# Minibinder design against a Treponema polymerase nucleotidyl transferase domain-containing protein

Target sequence: MITEEIRQIAEKIKEALDPERIYLFGSYARNQETETSDYDFYVVVDEREEKSLVLSQQAYRAIREYRTTPCDIIVNSRSHFNERCKRQTLENTVVTEGVVMYER

Starting binder: PPDGFLNEEEIVKEMAKMADKVREKMKKKAVKVAKDPKKAKKLIKENLKELKDLWLQLLKENGATLKDLDGLLKAEKKKMEEIIDDARHQ

This is the structural model for those sequences.
């Protein structure tokens, strides 16, 4: 279920990374969450010089004070996402089961 | 931070370099094991542990902690799974 907290977190990721798209995926996107479920976000960015690990850390920092539940945040480029979403990958699952929280 | 220690930005940049090196080394072995699920899982586990140990040592040397270490390790595990997947589909 998409809560106000989830929307606020997506907005903070948007502000921090200026991404092309943010997906919510995993148990909350499938409506199978429990009280111990983490939020799962996949963030698609344009091509950048910064390594994805650096971008992920920036996202974690931006949301730290706004979350009450642990978040897993994956950040990848548009080309990486598009190439992999056509195969049996996490990206394909994100496209088919995920909820688009933000799209530029 | 104190003189001679890395700040958080510098630490994360160094962590990314370490991750790149671990993944490049892993690629060399991935072709041999990619089609055996047990060996592939073992290779990922071993390389992720190596990376975690390197990151923890770097943090210790700089008197630092990183609250989101587990999340960053999960992201690197995903990249290692991509290496295996790519090797399997060559």
């Amino acid at each position: 279920m998409i809560t106000e907290e989830i929307r606020q977190i997506a907005e903070k990721i948007k502000e921090a990374l200026d991404p092309e798209r943010i997906y919510l995926f995993g148990s909350y996107a499938r409506n199978q969450e429990t009280e111990t479920s983490d939020y799962d976000f996949y963030v698609v960015v344009d091509e950048r010089e910064e390594k994805s690990l650096v971008l992920s850390q920036q996202a974690y920092r931006a949301i730290r004070e706004y979350r009450t539940t642990p978040c897993d945040i994956i950040v990848n480029s548009r080309s990486h996402f598009n190439e992999r979403c056509k195969r049996q990958t996490l990206e394909n699952t994100v496209v088919t089961e995920g909820v688009v929280m933000y799209e530029r | 931070p104190p003189d001679g220690f890395l700040n958080e930005e510098e630490i994360v940049k160094e962590m990314a370099k370490m991750a790149d090196k671990v993944r490049e080394k892993m690629k060399k072995k991935a072709v041999k094991v990619a089609k055996d699920p047990k060996k592939a899982k073992k290779l990922i586990k071993e390389n992720l542990k190596e990376l975690k140990d390197l990151w923890l040592q770097l943090l210790k040397e700089n008197g630092a902690t990183l609250k989101d270490l587990d999340g960053l390790l999960k992201a690197e595990k995903k990249k290692m799974e991509e290496i295996i997947d790519d090797a399997r589909h060559q």

Nothing was measured at the bench; all structures and effects on binding are computed predictions.

## 1. L66F/D86I

In the starting binder, which served as the first template, loop residue L66 grazed target Q57, and D86 on helix 3 formed salt bridges with target R84 and R87. With L66F/D86I, the binder was predicted to end up binding far worse. The mutant could not be placed reliably on the target. Losing the acid beside the arginines was a plausible cause, though the bulkier loop residue may also have contributed.

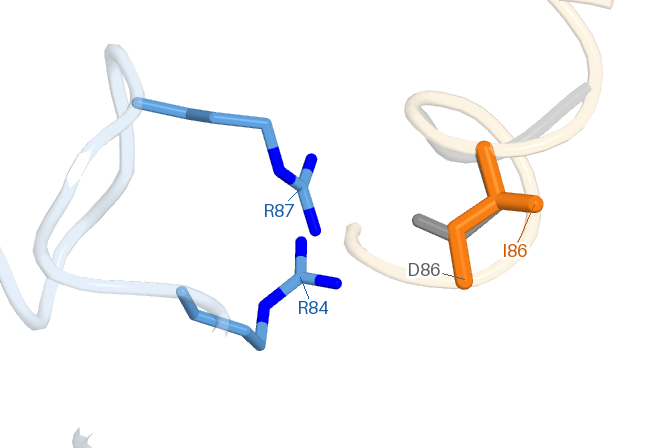
D86I overlaid on the template's pose near target R84 and R87, with the old side chain gray, the new one orange and target residues blue. Throughout, dashed lines are the polar contacts of just the one model drawn; some don't hold up in repeat predictions, and the text doesn't count them.

## 2. K13F

K13, on binder helix 1, made only marginal contact with target V54. K13F appeared to improve predicted binding, and the mutant became the template. The phenylalanine also just brushed V54, while binder K74 lost its salt bridge to target D38. A nonpolar neighbor may suit valine, but the contacts did not explain the gain.

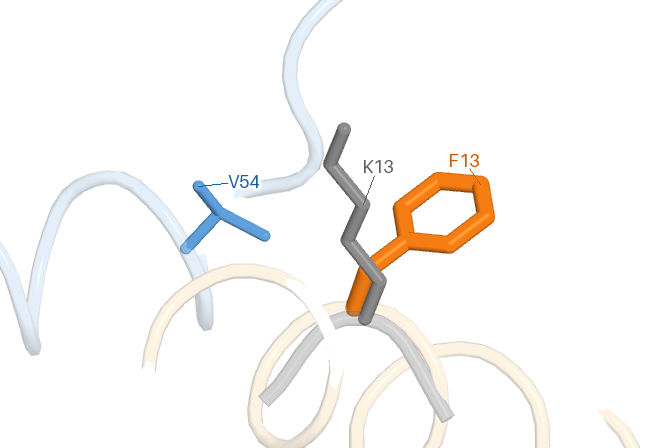
K13F beside target V54.

## 3. D20H

Binder D20, on helix 1, formed a salt bridge with target K51. D20H, applied to the template, yielded what was predicted to be a much looser binder and was discarded. No dependable binding mode emerged. Histidine is mostly uncharged at neutral pH, so it probably could not replace the carboxylate as a partner for the lysine.

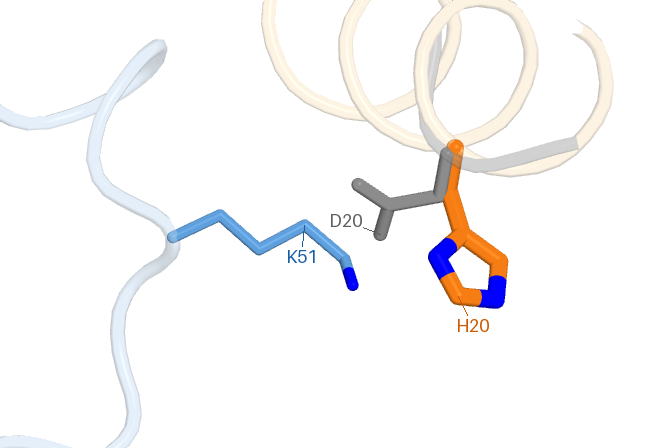
D20H overlaid on the template's pose, with target K51.

## 4. E8R

E8, early in binder helix 1, was hydrogen-bonded to target Q57. With E8R, modelled binding ended up far worse, and the template was kept. The mutant's position on the target was uncertain. Target R61 had paired with E8 in the starting design, so reversing the charge likely introduced repulsion.

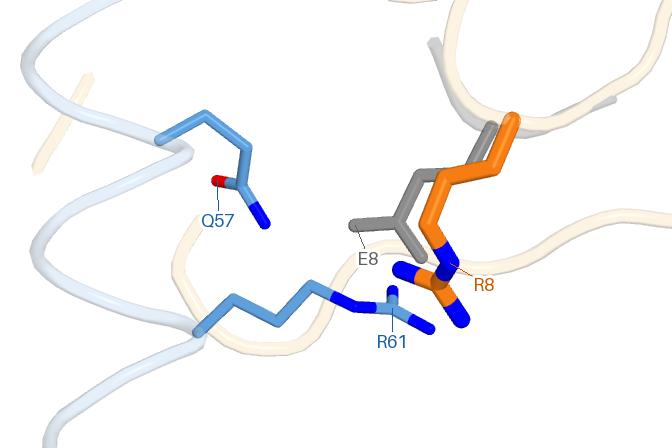
E8R overlaid on the template's pose, with target Q57 and R61.

## 5. F5L/K67E

Both changes fell in binder loops, where F5 had no consistent target contact and K67 lightly touched target R64. F5L/K67E appeared to strengthen computed binding, and both were carried forward.

L5 likewise found no lasting partner, whereas E67 packed against target R64 and formed salt bridges with it and target R67. Exchanging a positive charge for a negative one beside these arginines was the likeliest explanation, although neither change was tested alone.

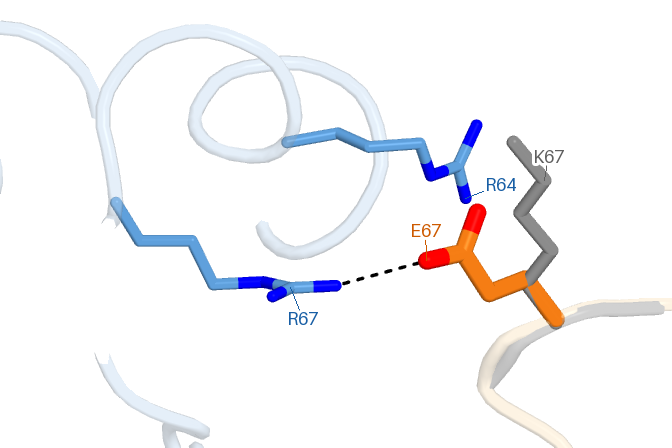
K67E beside target R64 and R67.

## 6. L66V

In the new template, binder loop residue L66 rested against target Q57. Applying L66V yielded a far looser binder in the prediction, so leucine stayed.

The shorter valine hardly reached Q57. Binder E67 gained packing with target Y60 and R61, but binder E8 lost its hydrogen bond to target Q57, and binder D68 and D85 lost their salt bridges to target R64 and R87, respectively. Such scattered effects suggested that the β-branched residue altered the loop and shifted how the binder sat.

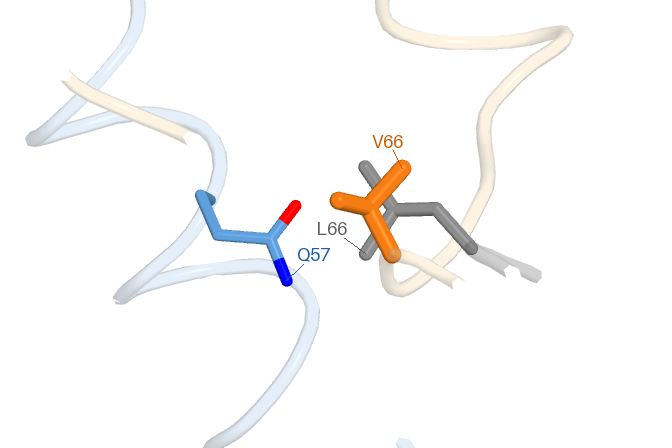
L66V beside target Q57.

## 7. D68E

D68, in the same binder loop, lay against target Y60 and formed a salt bridge with target R64. As for D68E, the binder ended up with weaker predicted binding, and the change was dropped.

E68 hydrogen-bonded to target Q57 and packed against Q57, Y60 and R61, but no longer paired with R64. Binder E67 also lost its bridge to target R67. The extra methylene apparently moved the charge out of register with these arginines, and the new contacts did not compensate.

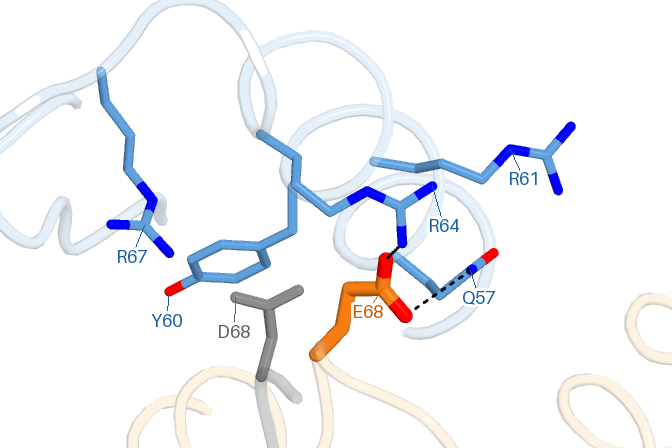
D68E among target Q57, Y60, R61, R64 and R67.

## 8. L72F

L72, on binder helix 3, sat against target L53 and Y60. L72F appeared to impair modelled binding and was not kept. The ring retained those contacts and added target S56 and Q57, but binder L66 came away from target Q57, and binder E76 from target L53. The larger side chain may have propped the neighboring surfaces apart.

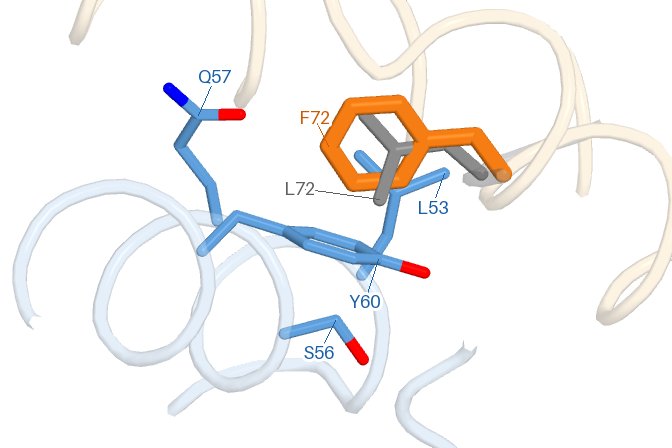
L72F among target L53, S56, Q57 and Y60.

## 9. G71S

Binder G71, on helix 3, only skimmed target Y60 and D72. G71S, applied to the template, gave a binder expected to be looser, so glycine remained. The serine packed against Y60, but binder L66 and K78 lost their packing with target Q57 and L90, respectively, and binder E82 lost its hydrogen bond to target H80. Having no side chain here probably let the helix settle more closely.

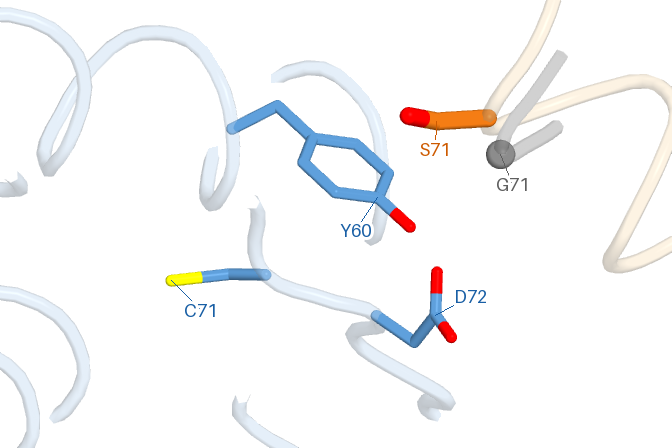
G71S near target Y60, C71 and D72.

## 10. D86S

This mutant changed only binder D86, the helix 3 salt-bridge partner of target R84 and R87. With D86S, predicted binding ended up far worse, and the template stood. No trustworthy complex was obtained. Serine is polar but neutral, so the result pointed to a need for negative charge here, consistent with the earlier mutant containing D86I.

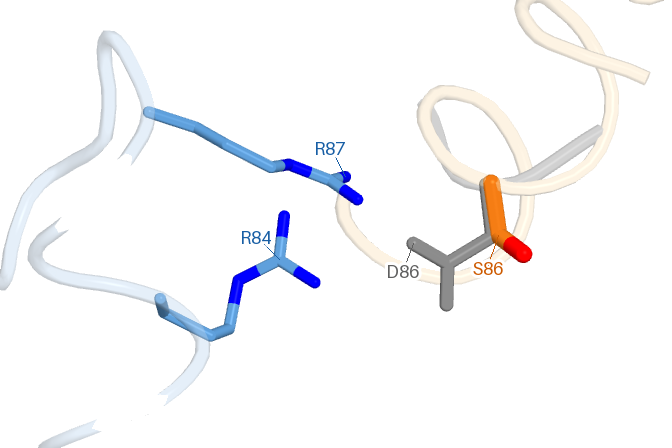
D86S overlaid on the template's pose, with target R84 and R87.

## 11. M15E/K17M

On binder helix 1, M15 made glancing contact with target L53, as did K17 with target K51. M15E/K17M appeared to impair predicted binding severely, and neither change was retained. The placement was too uncertain to assign contacts. A carboxylate beside the nonpolar L53 could have been costly, but its effect could not be separated from that of K17M.

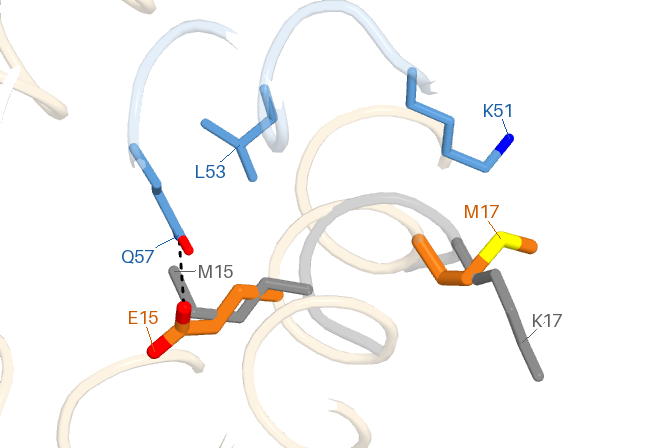
M15E/K17M near target K51, L53 and Q57.

## 12. L72T

Binder L72, lying against target L53 and Y60, was next changed to threonine. L72T yielded a much looser binder by computation and was set aside. There was no well-defined bound position. Threonine is shorter, more polar and less suited to a helix than leucine, and it probably left this hydrophobic patch poorly covered.

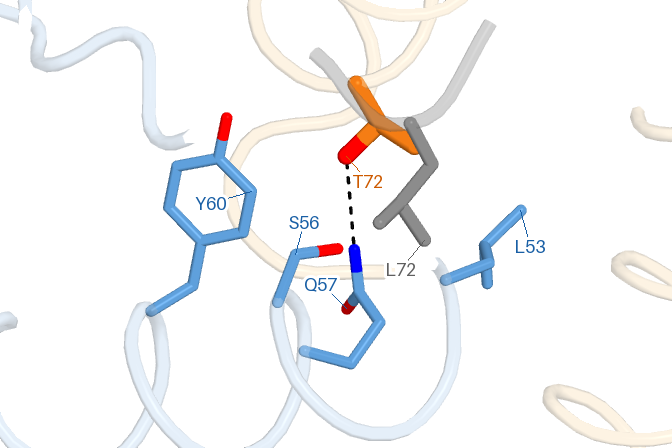
L72T with target L53, S56, Q57 and Y60.

## 13. L72K

The same binder leucine, in contact with target L53 and Y60, was changed to lysine. As for L72K, the binder was predicted to end up far weaker than the template, which was retained. The mutant lacked a reliable pose, likely because burying a charge here was unfavorable. Together with L72F and L72T, this suggested that the site needed both leucine's nonpolar character and its size.

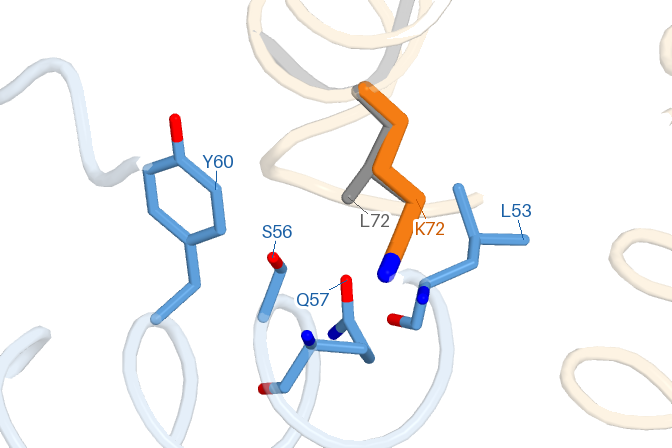
L72K overlaid on the template's pose, with target L53, S56, Q57 and Y60.

## 14. H89N

H89, at the end of binder helix 3, scarcely contacted target R87. H89N appeared to have no real effect on predicted binding and was not adopted. The asparagine's contact with R87 was just as faint, suggesting that this peripheral position contributed little with either residue.

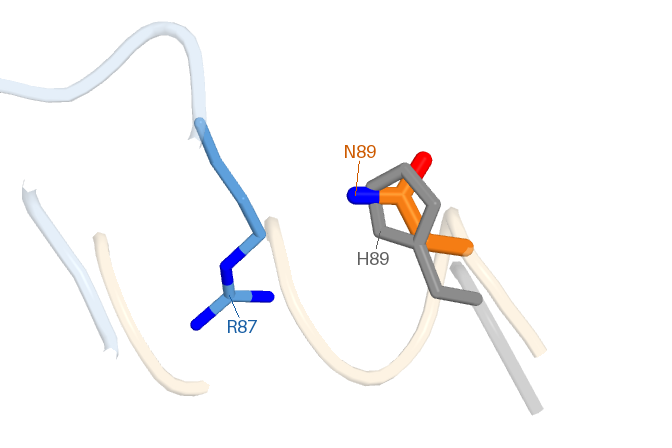
H89N beside target R87.

## 15. M15Y/A16V

On binder helix 1, M15 brushed target L53, while A16 nestled against target K51 and L53. M15Y/A16V, applied to the template, yielded a far looser modelled binder and was rejected. No convincing arrangement on the target was found. Both changes added bulk near L53, so crowding was plausible, but either could have been responsible.

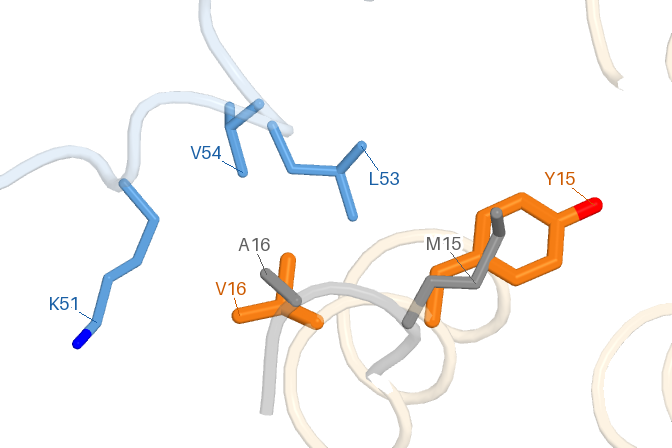
M15Y/A16V near target K51, L53 and V54.

## 16. E8R

This change was repeated on the current template, where binder E8 had both a hydrogen bond to target Q57 and a salt bridge to target R61. With E8R, computed binding again ended up far worse, so glutamate stayed.

This time R8 lay against R61, bringing positive charges together, and binder E67 lost its bridge to target R67. This supported the repulsion inferred earlier.

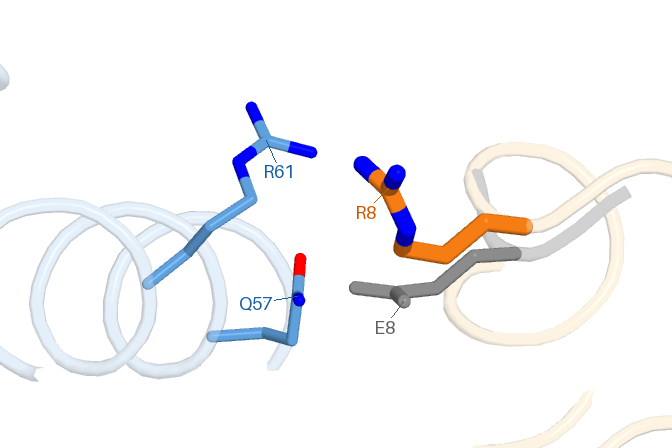
E8R beside target Q57 and R61.

## 17. A16G/E76D

Binder A16 on helix 1 packed against target K51 and L53, and binder E76 on helix 3 also leaned on L53. A16G/E76D appeared to weaken predicted binding, leaving the template unchanged.

G16 kept only slight contact with K51 and L53, and D76 had no consistent partner. Binder L66 and K78 also lost their packing with target Q57 and L90, respectively. The shorter residues probably left L53 less enclosed, and glycine may have loosened helix 1, but their shares were not resolved.

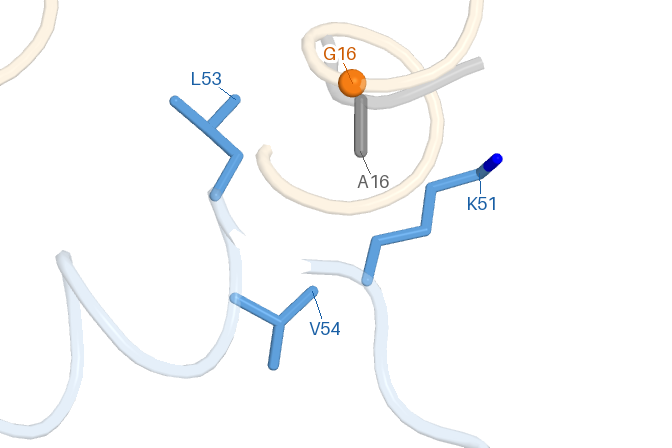
A16G near target K51, L53 and V54.

## 18. A75H

A75, on binder helix 3, had no persistent contact with the target. Applying A75H yielded a binder predicted to be tighter, which became the template.

The histidine reached target S52 and L53 and packed against both. Binder L72 gained packing with target Q57 as binder L66 lost it, and binder K78 came near the like-charged target R84. Filling unused space beside L53 seemed to outweigh those costs.

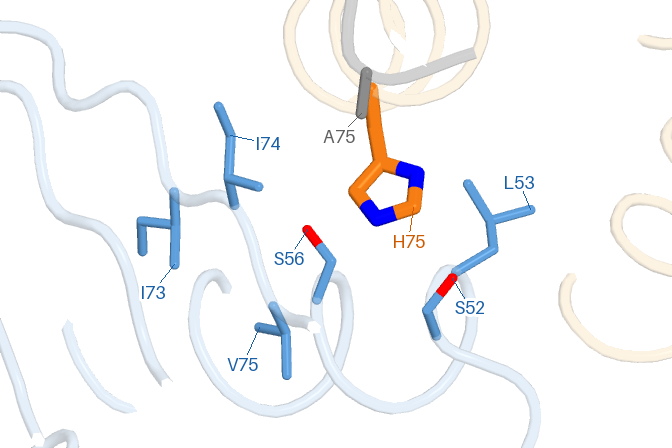
A75H among target S52, L53, S56, I73, I74 and V75.

## 19. Q57E

The binder's own Q57, on helix 2, made no regular contact with the target. As for Q57E, the binder was predicted to bind about as well as before, and the template was kept. The glutamate did not engage the target either, which probably explained why the added charge mattered little.

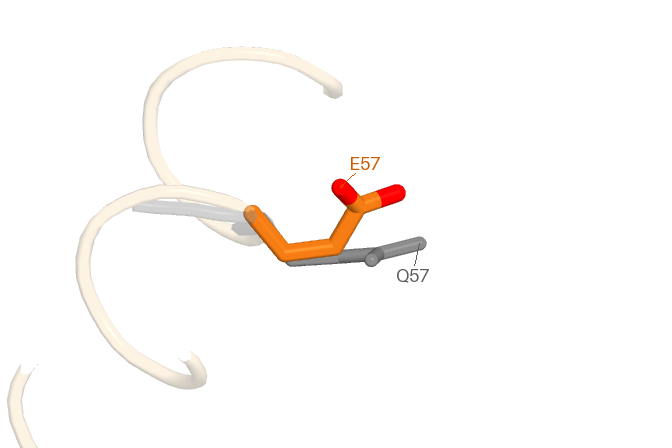
Binder change Q57E, with no target residue near enough to draw.

## What the predictions favor

The best design was mutant 18, which carried F5L/K13F/K67E/A75H. It was predicted to bind far better than the starting binder, with a confidently modelled interface.

Final binder: PPDGLLNEEEIVFEMAKMADKVREKMKKKAVKVAKDPKKAKKLIKENLKELKDLWLQLLKENGATLEDLDGLLKHEKKKMEEIIDDARHQ

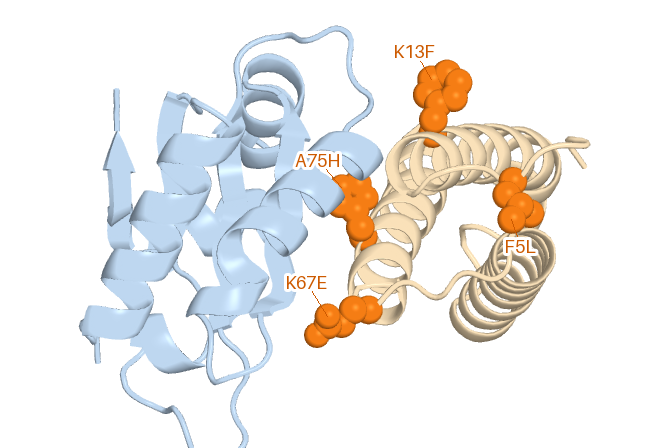
The final complex, with the target pale blue, the binder pale orange and side chains that differ from the start as orange spheres.

The predictions favored a closely fitted center around target L53 and Y60. On the binder, this meant leucine at 72, glycine at 71, alanine at 16 and a side chain long enough to reach the target at 75, as histidine was. Binder W55 and E76 also covered target L53, while binder V12 lay against target V54 and Q57. Leucine was preferred to valine at binder position 66.

Around that center, the predictions favored acids facing the target's basic residues: binder D20 at target K51, binder E8 near target Q57 and R61, binder E67 and D68 at target R64 (with E67 also reaching target R67), and binder E82, D85 and D86 along the patch formed by target R84 and R87. Binder K74 and K78 supplied the opposite pairing, the former with target D38 and D72 and the latter with target E91, though neither lysine was varied.

The binder changes to avoid, by these predictions, were removing the charge at 20 or 86, reversing it at 8, lengthening the acid at 68, and putting an aromatic, polar or charged residue at 72. Extra local contact was not enough to earn a gain, since D68E, G71S and L72F each added some while disturbing contacts elsewhere.